# Mutating a nanobody against a Gemmobacter aquaticus methyltransferase

The starting design is a 121-residue nanobody aimed at an FkbM methyltransferase domain-containing protein from Gemmobacter aquaticus.

Target: MGAQAPATVEELQQKLDKLRRRQRRNERAEWASGFLTAVCGMLRPGDLAIDCGANVGDISARLLASGADVIAFDPEPFAVEKLRHRFADEARFQLIGAAVGTCKGTVHLMRASNFDDNAALGSVKSTVVTGGRMIDETEGNTIAVEQIDFVAFLRDQIARRGEIAFLKMDIEGAELDLIPAIDAAGLFDHIRCTVVETHERKFRARRDDFARMRADIAARHSPSRVNLDWI

Starting nanobody: QVQLVESGGGLVQAGGSLRLSCAASGFTVSSYPMWWYRQAPGKEREWVAAILSKGGSLWYADSVKGRFTISRDNAKNTVYLQMNSLKPEDTAVYYCNVYIRKGPFDDDDYWGQGTQVTVSA

Co-folded model of the target and the binder:
Amino acid sequence: MGAQAPATVEELQQKLDKLRRRQRRNERAEWASGFLTAVCGMLRPGDLAIDCGANVGDISARLLASGADVIAFDPEPFAVEKLRHRFADEARFQLIGAAVGTCKGTVHLMRASNFDDNAALGSVKSTVVTGGRMIDETEGNTIAVEQIDFVAFLRDQIARRGEIAFLKMDIEGAELDLIPAIDAAGLFDHIRCTVVETHERKFRARRDDFARMRADIAARHSPSRVNLDWI
Amino acid sequence: QVQLVESGGGLVQAGGSLRLSCAASGFTVSSYPMWWYRQAPGKEREWVAAILSKGGSLWYADSVKGRFTISRDNAKNTVYLQMNSLKPEDTAVYYCNVYIRKGPFDDDDYWGQGTQVTVSA
Repeated sequence: MGAQAPATVEELQQKLDKLRRRQRRNERAEWASGFLTAVCGMLRPGDLAIDCGANVGDISARLLASGADVIAFDPEPFAVEKLRHRFADEARFQLIGAAVGTCKGTVHLMRASNFDDNAALGSVKSTVVTGGRMIDETEGNTIAVEQIDFVAFLRDQIARRGEIAFLKMDIEGAELDLIPAIDAAGLFDHIRCTVVETHERKFRARRDDFARMRADIAARHSPSRVNLDWI
Repeated sequence: QVQLVESGGGLVQAGGSLRLSCAASGFTVSSYPMWWYRQAPGKEREWVAAILSKGGSLWYADSVKGRFTISRDNAKNTVYLQMNSLKPEDTAVYYCNVYIRKGPFDDDDYWGQGTQVTVSA
């Protein structure tokens, strides 16, 4: 065999499959960006936007640029450090370094198995829901973090402002329990637009639970009000 | 000066009705969410009902759904709580509340003096 041999049919099919996956990912990202652009164009000064799973603050920055007041949540200590630094002088930004859930308490985050490979990024993809793909479940890769009662928090914000203008939930599987709780409390009718990144691909044992949640939400709310397909 | 004055409380037999009033001054009731809370002896203050500023949406705690009705009269700048089918568990001081925003995350919190509702068995 010389230094370079012709690709086999199997090798070409693997390359094609990889390119197709990348194309699909890029198309989803562009759709999500376009949806967020439209949302931001309708936000006005004094509107409240909430960014759950704020990470390094890219979504929060876009929401702030629209004139909205922004409350961001991220329980991960590296994300909290980056967000505090990034928005240190921003009076319309508030950070709550806690997980969101259905009750107040202490929960444990399981660090993503690729944490060491992504240390240069300074963030950790973590979840409170076990069984997800890429989650390192060894004891040495968990941290204890504060969780707030998010239903109570949303109710308080609606009490103060009359409405929440935008809610983004990217919370690594906690949405499975939290979305039904928000809906049962009647709160989605007082949130102008909610977008959710769901994580059934990470939590394959729970795929039927996600399908049930999606069906229940679709039966009660327009997808433009509660958008579960934002990625 | 923002002021809230509750009235209409009293003693009533179980199954009876009362209408509470919250007269507001210093702001327009239709411009802000208006809330009714209650506090029973030895318990924390809890929300009961709200009328939200946008669209006039009505919101009720589960314990009072179907029995209590919140409304407002913009001409009188007054919010009402109609309480029907009263139970001894409804015995509490009832408060009207509004938040007036001063900054992005800075609200002034205004409460009335409260009105006592007592429901006898």

Numbering runs sequentially along each chain. The nanobody's CDR1 and CDR2 sit against the target helix carrying R155 to R161, with its W59 also reaching target L187 and H190. CDR3 touches the end of that helix and extends to the target strands bearing D69 and F93.

All structures here, and all verdicts on whether a mutation helps binding, come from computation rather than experiment. Each variant is built on and compared with the reference, the best design so far.

## 1. D107W

D107, in the nanobody's CDR3, forms a salt bridge with target R160. With tryptophan there, predicted affinity increases, and this variant becomes the reference.

W107 lies against target R160 and R161, while nanobody R101 trades its packing against R161 for a salt bridge to target D69. Arginine offers a flat charged group and a greasy stalk, so covering two with an indole plausibly outweighs the lost ion pair.

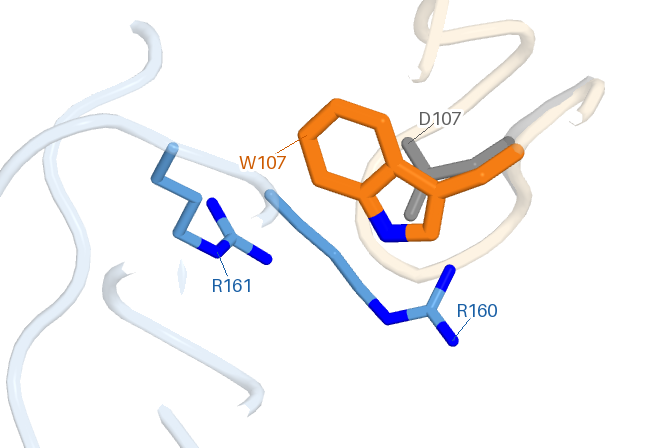
D107W beside target R160 and R161, with the old side chain gray, the new one orange and target residues blue. Throughout, dashed lines are the polar contacts of just the one model drawn; the text goes by what most predictions agree on, which may be fewer bonds.

## 2. Y99F and F105L

Both sites are in CDR3: Y99 touches target R160, and F105 spreads over target D69 to I71 and R92 to Q94. The pair is strongly disfavored by the calculation.

F99 still meets R160, but L105 no longer reaches target V70, and nanobody R101 and P104 lose hydrogen bonds to the target. Leucine may underfill the site, though neither mutation is tested alone.

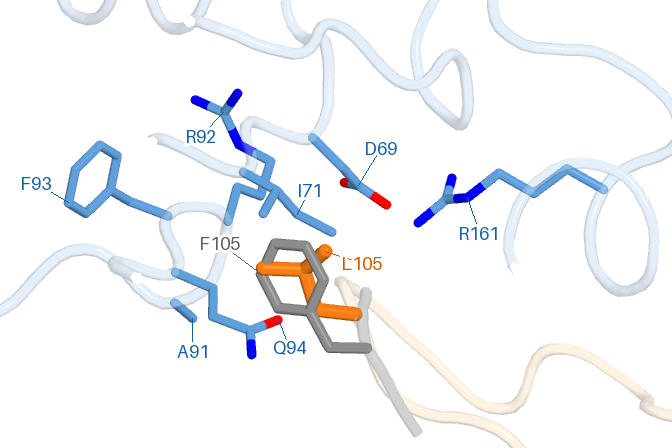
F105L among target D69, I71, A91, R92, F93, Q94 and R161.

## 3. P33T and P104I

P33 in CDR1 contacts target R161 and G162. P104 in CDR3 rests on target R92 and makes a backbone hydrogen bond to R161. Replacing both is predicted to stabilize the complex, and the two mutations carry forward.

T33 hydrogen-bonds to the backbone of target A159, which nanobody W35 stops doing; W35 and framework W47 now lean on target R155. I104 keeps the backbone bond and adds target D69 and A91. The new hydroxyl, the wider nonpolar contact or both could be responsible.

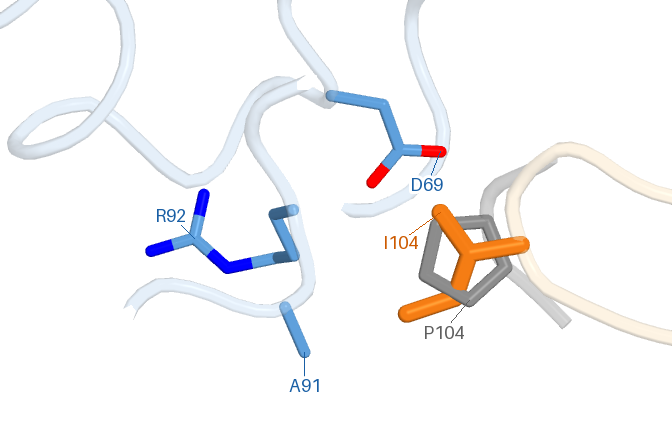
P104I next to target D69, A91 and R92.

## 4. R101M

R101 in CDR3 pairs with target D69 but also sits near the positive charge of target R161. The methionine variant is a poorer predicted binder.

M101 only grazes R161. Losing the salt bridge apparently costs more than relieving any repulsion gains.

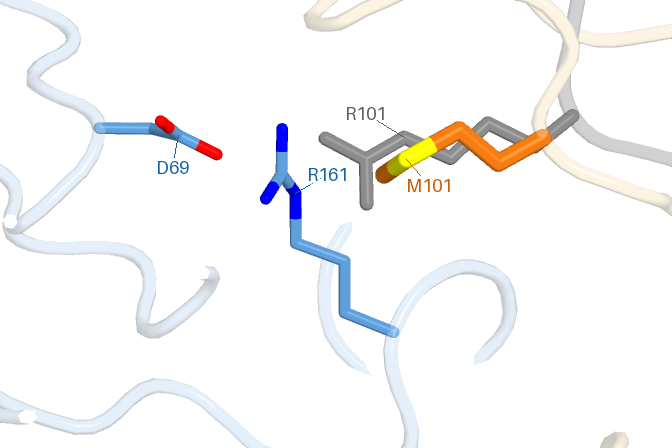
R101M with target D69 and R161.

## 5. F105A and W107S

These mutations shrink two CDR3 aromatics: F105 on the target strands, and W107 against target R160 and R161. The modelled interface deteriorates sharply.

The nanobody cannot be placed reliably, so there are no new contacts to read. Removing so much surface probably unseats CDR3, but each ring's share is unknown.

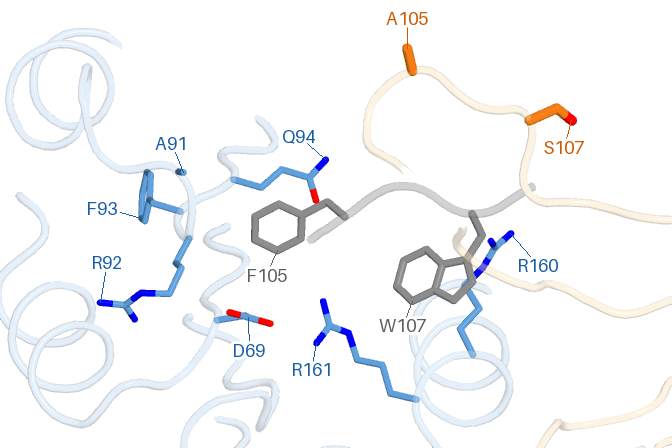
F105A and W107S laid onto the reference pose, near target D69, A91 to Q94, R160 and R161.

## 6. R101P

Proline replaces the nanobody arginine that bridges to target D69. Predicted affinity decreases.

P101 makes no consistent contact with the target. Proline also constrains the loop, but the missing charge is the simpler explanation.

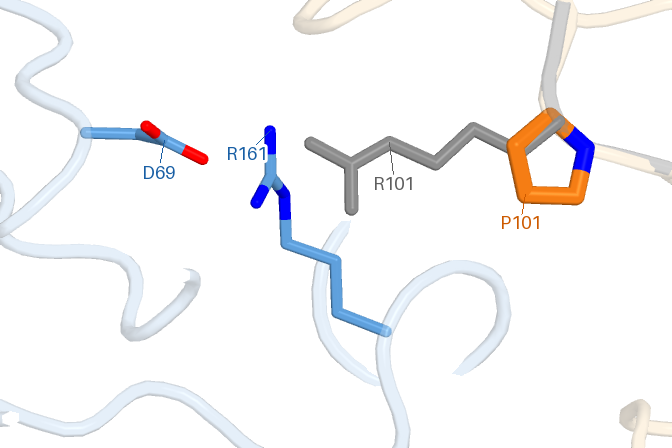
R101P alongside target D69 and R161.

## 7. T33D and I104V

Nanobody T33 hydrogen-bonds to the backbone of target A159, and I104 touches target D69, A91 and R92. Together the mutations are predicted to destabilize the complex severely.

The nanobody settles differently: D33 bonds to the backbone of target G162 instead, V104 loses A91, and nanobody W35 and W59 come off target R155. Either a carboxylate at the helix's partially negative C-terminal end or the shorter side chain at 104 could be the cause.

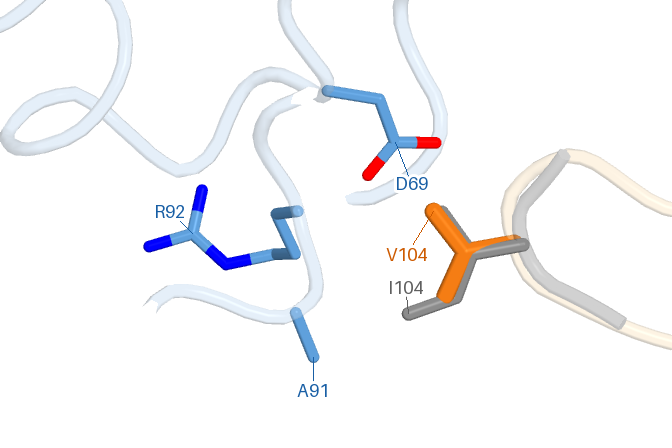
I104V beside target D69, A91 and R92.

## 8. I104K

This variant changes only the nanobody isoleucine lying against target D69, A91 and R92. The calculation disfavors it.

K104 keeps the backbone bond to target R161 and gains a salt bridge with D69, but loses A91. Nonpolar fit seems to matter more here than another ion pair, especially with the positive R92 nearby.

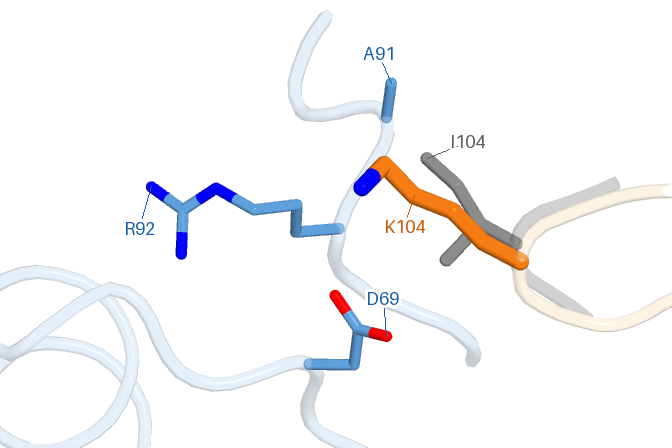
I104K with target D69, A91 and R92.

## 9. F105Q and W107S

Nanobody F105, covering the target strands, becomes glutamine, while W107, against target R160 and R161, becomes serine. The result is a far poorer predicted binder.

No dependable binding mode emerges. Glutamine does not rescue the combination, but because W107S is present here as in variant 5, the effect of position 105 remains unresolved.

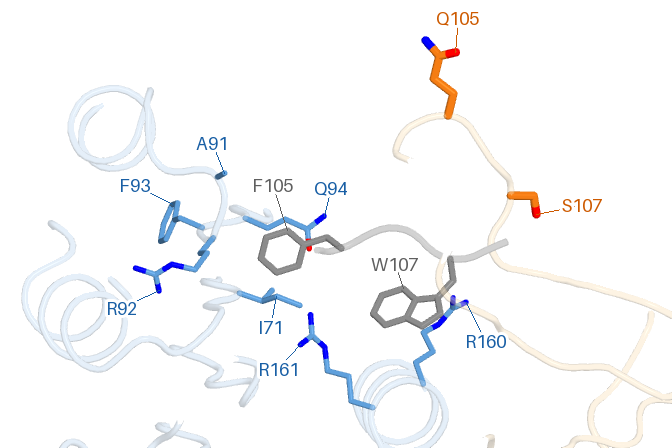
F105Q and W107S superimposed on the reference pose, with target I71, A91 to Q94, R160 and R161.

## 10. K54L

K54 in CDR2 touches target G162 and forms a salt bridge with target E163. Predicted affinity is essentially unchanged with leucine, so the reference keeps lysine.

L54 touches both residues without the ion pair. That bridge may be worth little, or nonpolar contact may compensate for it.

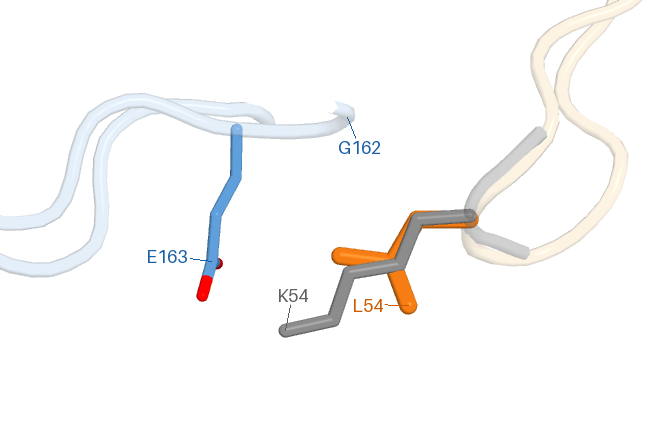
K54L next to target G162 and E163.

## 11. R101I

Isoleucine takes the place of nanobody R101, the partner of target D69. Predicted affinity decreases steeply.

The model finds no convincing placement for the nanobody. Beyond the lost charge, a β-branched side chain may suit this loop poorly, though contacts cannot confirm that.

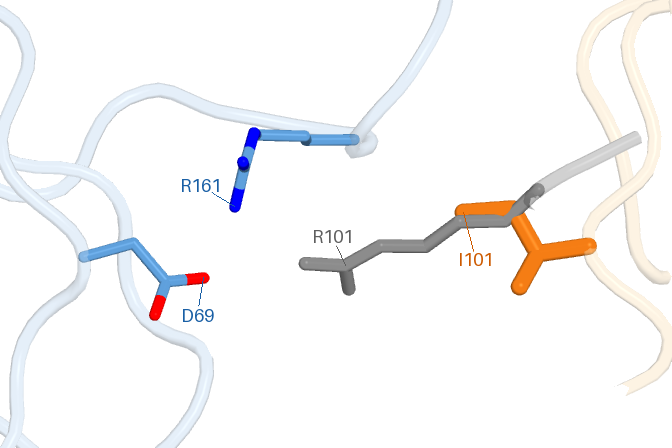
R101I overlaid on the reference pose, near target D69 and R161.

## 12. R101G

Glycine removes the nanobody side chain that reaches target D69 and approaches R161. The modelled interface deteriorates.

G101 has no lasting contact with the target. Flexible, rigid and hydrophobic replacements all fall short, pointing to the salt bridge that each gives up.

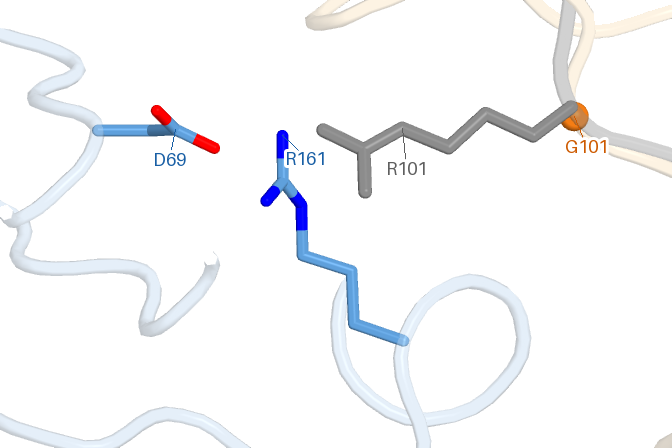
R101G with target D69 and R161.

## 13. Y99Q

Y99 in CDR3 rests against target R160. Glutamine is favored by the calculation and joins the reference.

Q99 touches the same arginine, so the contacts do not explain the gain. An aromatic ring appears unnecessary here.

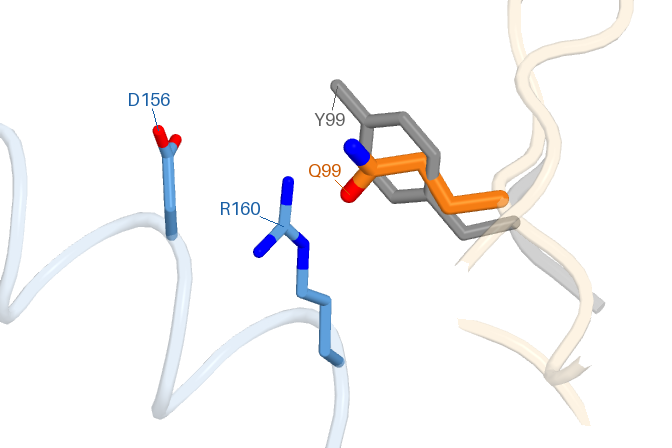
Y99Q near target D156 and R160.

## 14. L52H

L52 in CDR2 just brushes target I158 and H190. Histidine is predicted to destabilize the complex greatly.

H52 actually makes more contact, fitting against target I158, G162 and H190 and hydrogen-bonding to the backbones of the first two. Crowding or the cost of burying a polar ring might outweigh those bonds, but the contacts alone do not account for the loss.

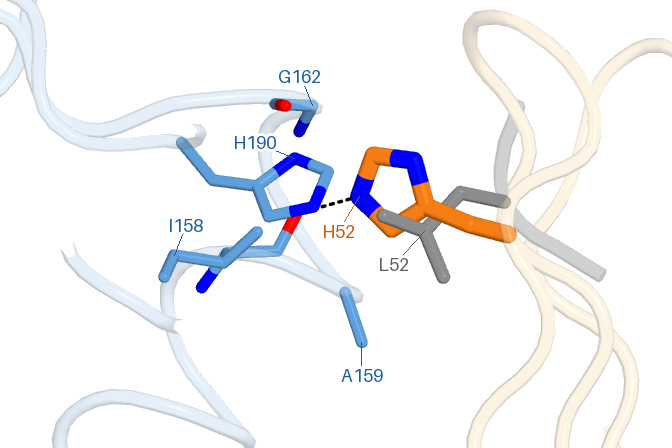
L52H among target I158, A159, G162 and H190.

## The best design and what this target wants

Variant 13 is the best overall, carrying P33T, Y99Q, P104I and D107W. It is a far better predicted binder than the start, and its interface is modelled with confidence.

Final nanobody: QVQLVESGGGLVQAGGSLRLSCAASGFTVSSYTMWWYRQAPGKEREWVAAILSKGGSLWYADSVKGRFTISRDNAKNTVYLQMNSLKPEDTAVYYCNVQIRKGIFDWDDYWGQGTQVTVSA

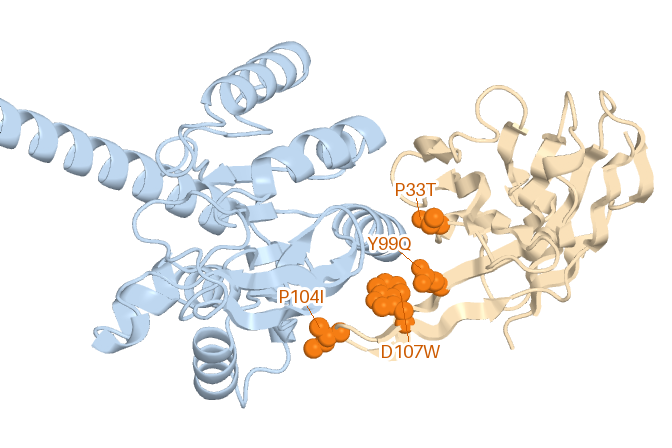
The final complex, with the target pale blue, the nanobody pale orange and side chains that differ from the start as orange spheres.

The predictions favor broad side chains over the target's arginines: nanobody W107 on R160 and R161, with W35, W47 and W59 (never mutated) around R155. On the target's strands and adjoining loop, they favor the nonpolar pair I104 and F105, with nanobody R101 pairing with target D69. At the helix end, the best design has threonine at nanobody position 33, bonded to the backbone of target A159, and glutamine at 99. Nanobody position 54 accepts lysine or leucine.

On the nanobody, the predictions argue against uncharged replacements at 101, lysine at 104, histidine at 52, and shrinking 105 and 107 together. The pairs Y99F with F105L and T33D with I104V are also disfavored. Extra salt bridges or hydrogen bonds do not by themselves make a better predicted binder.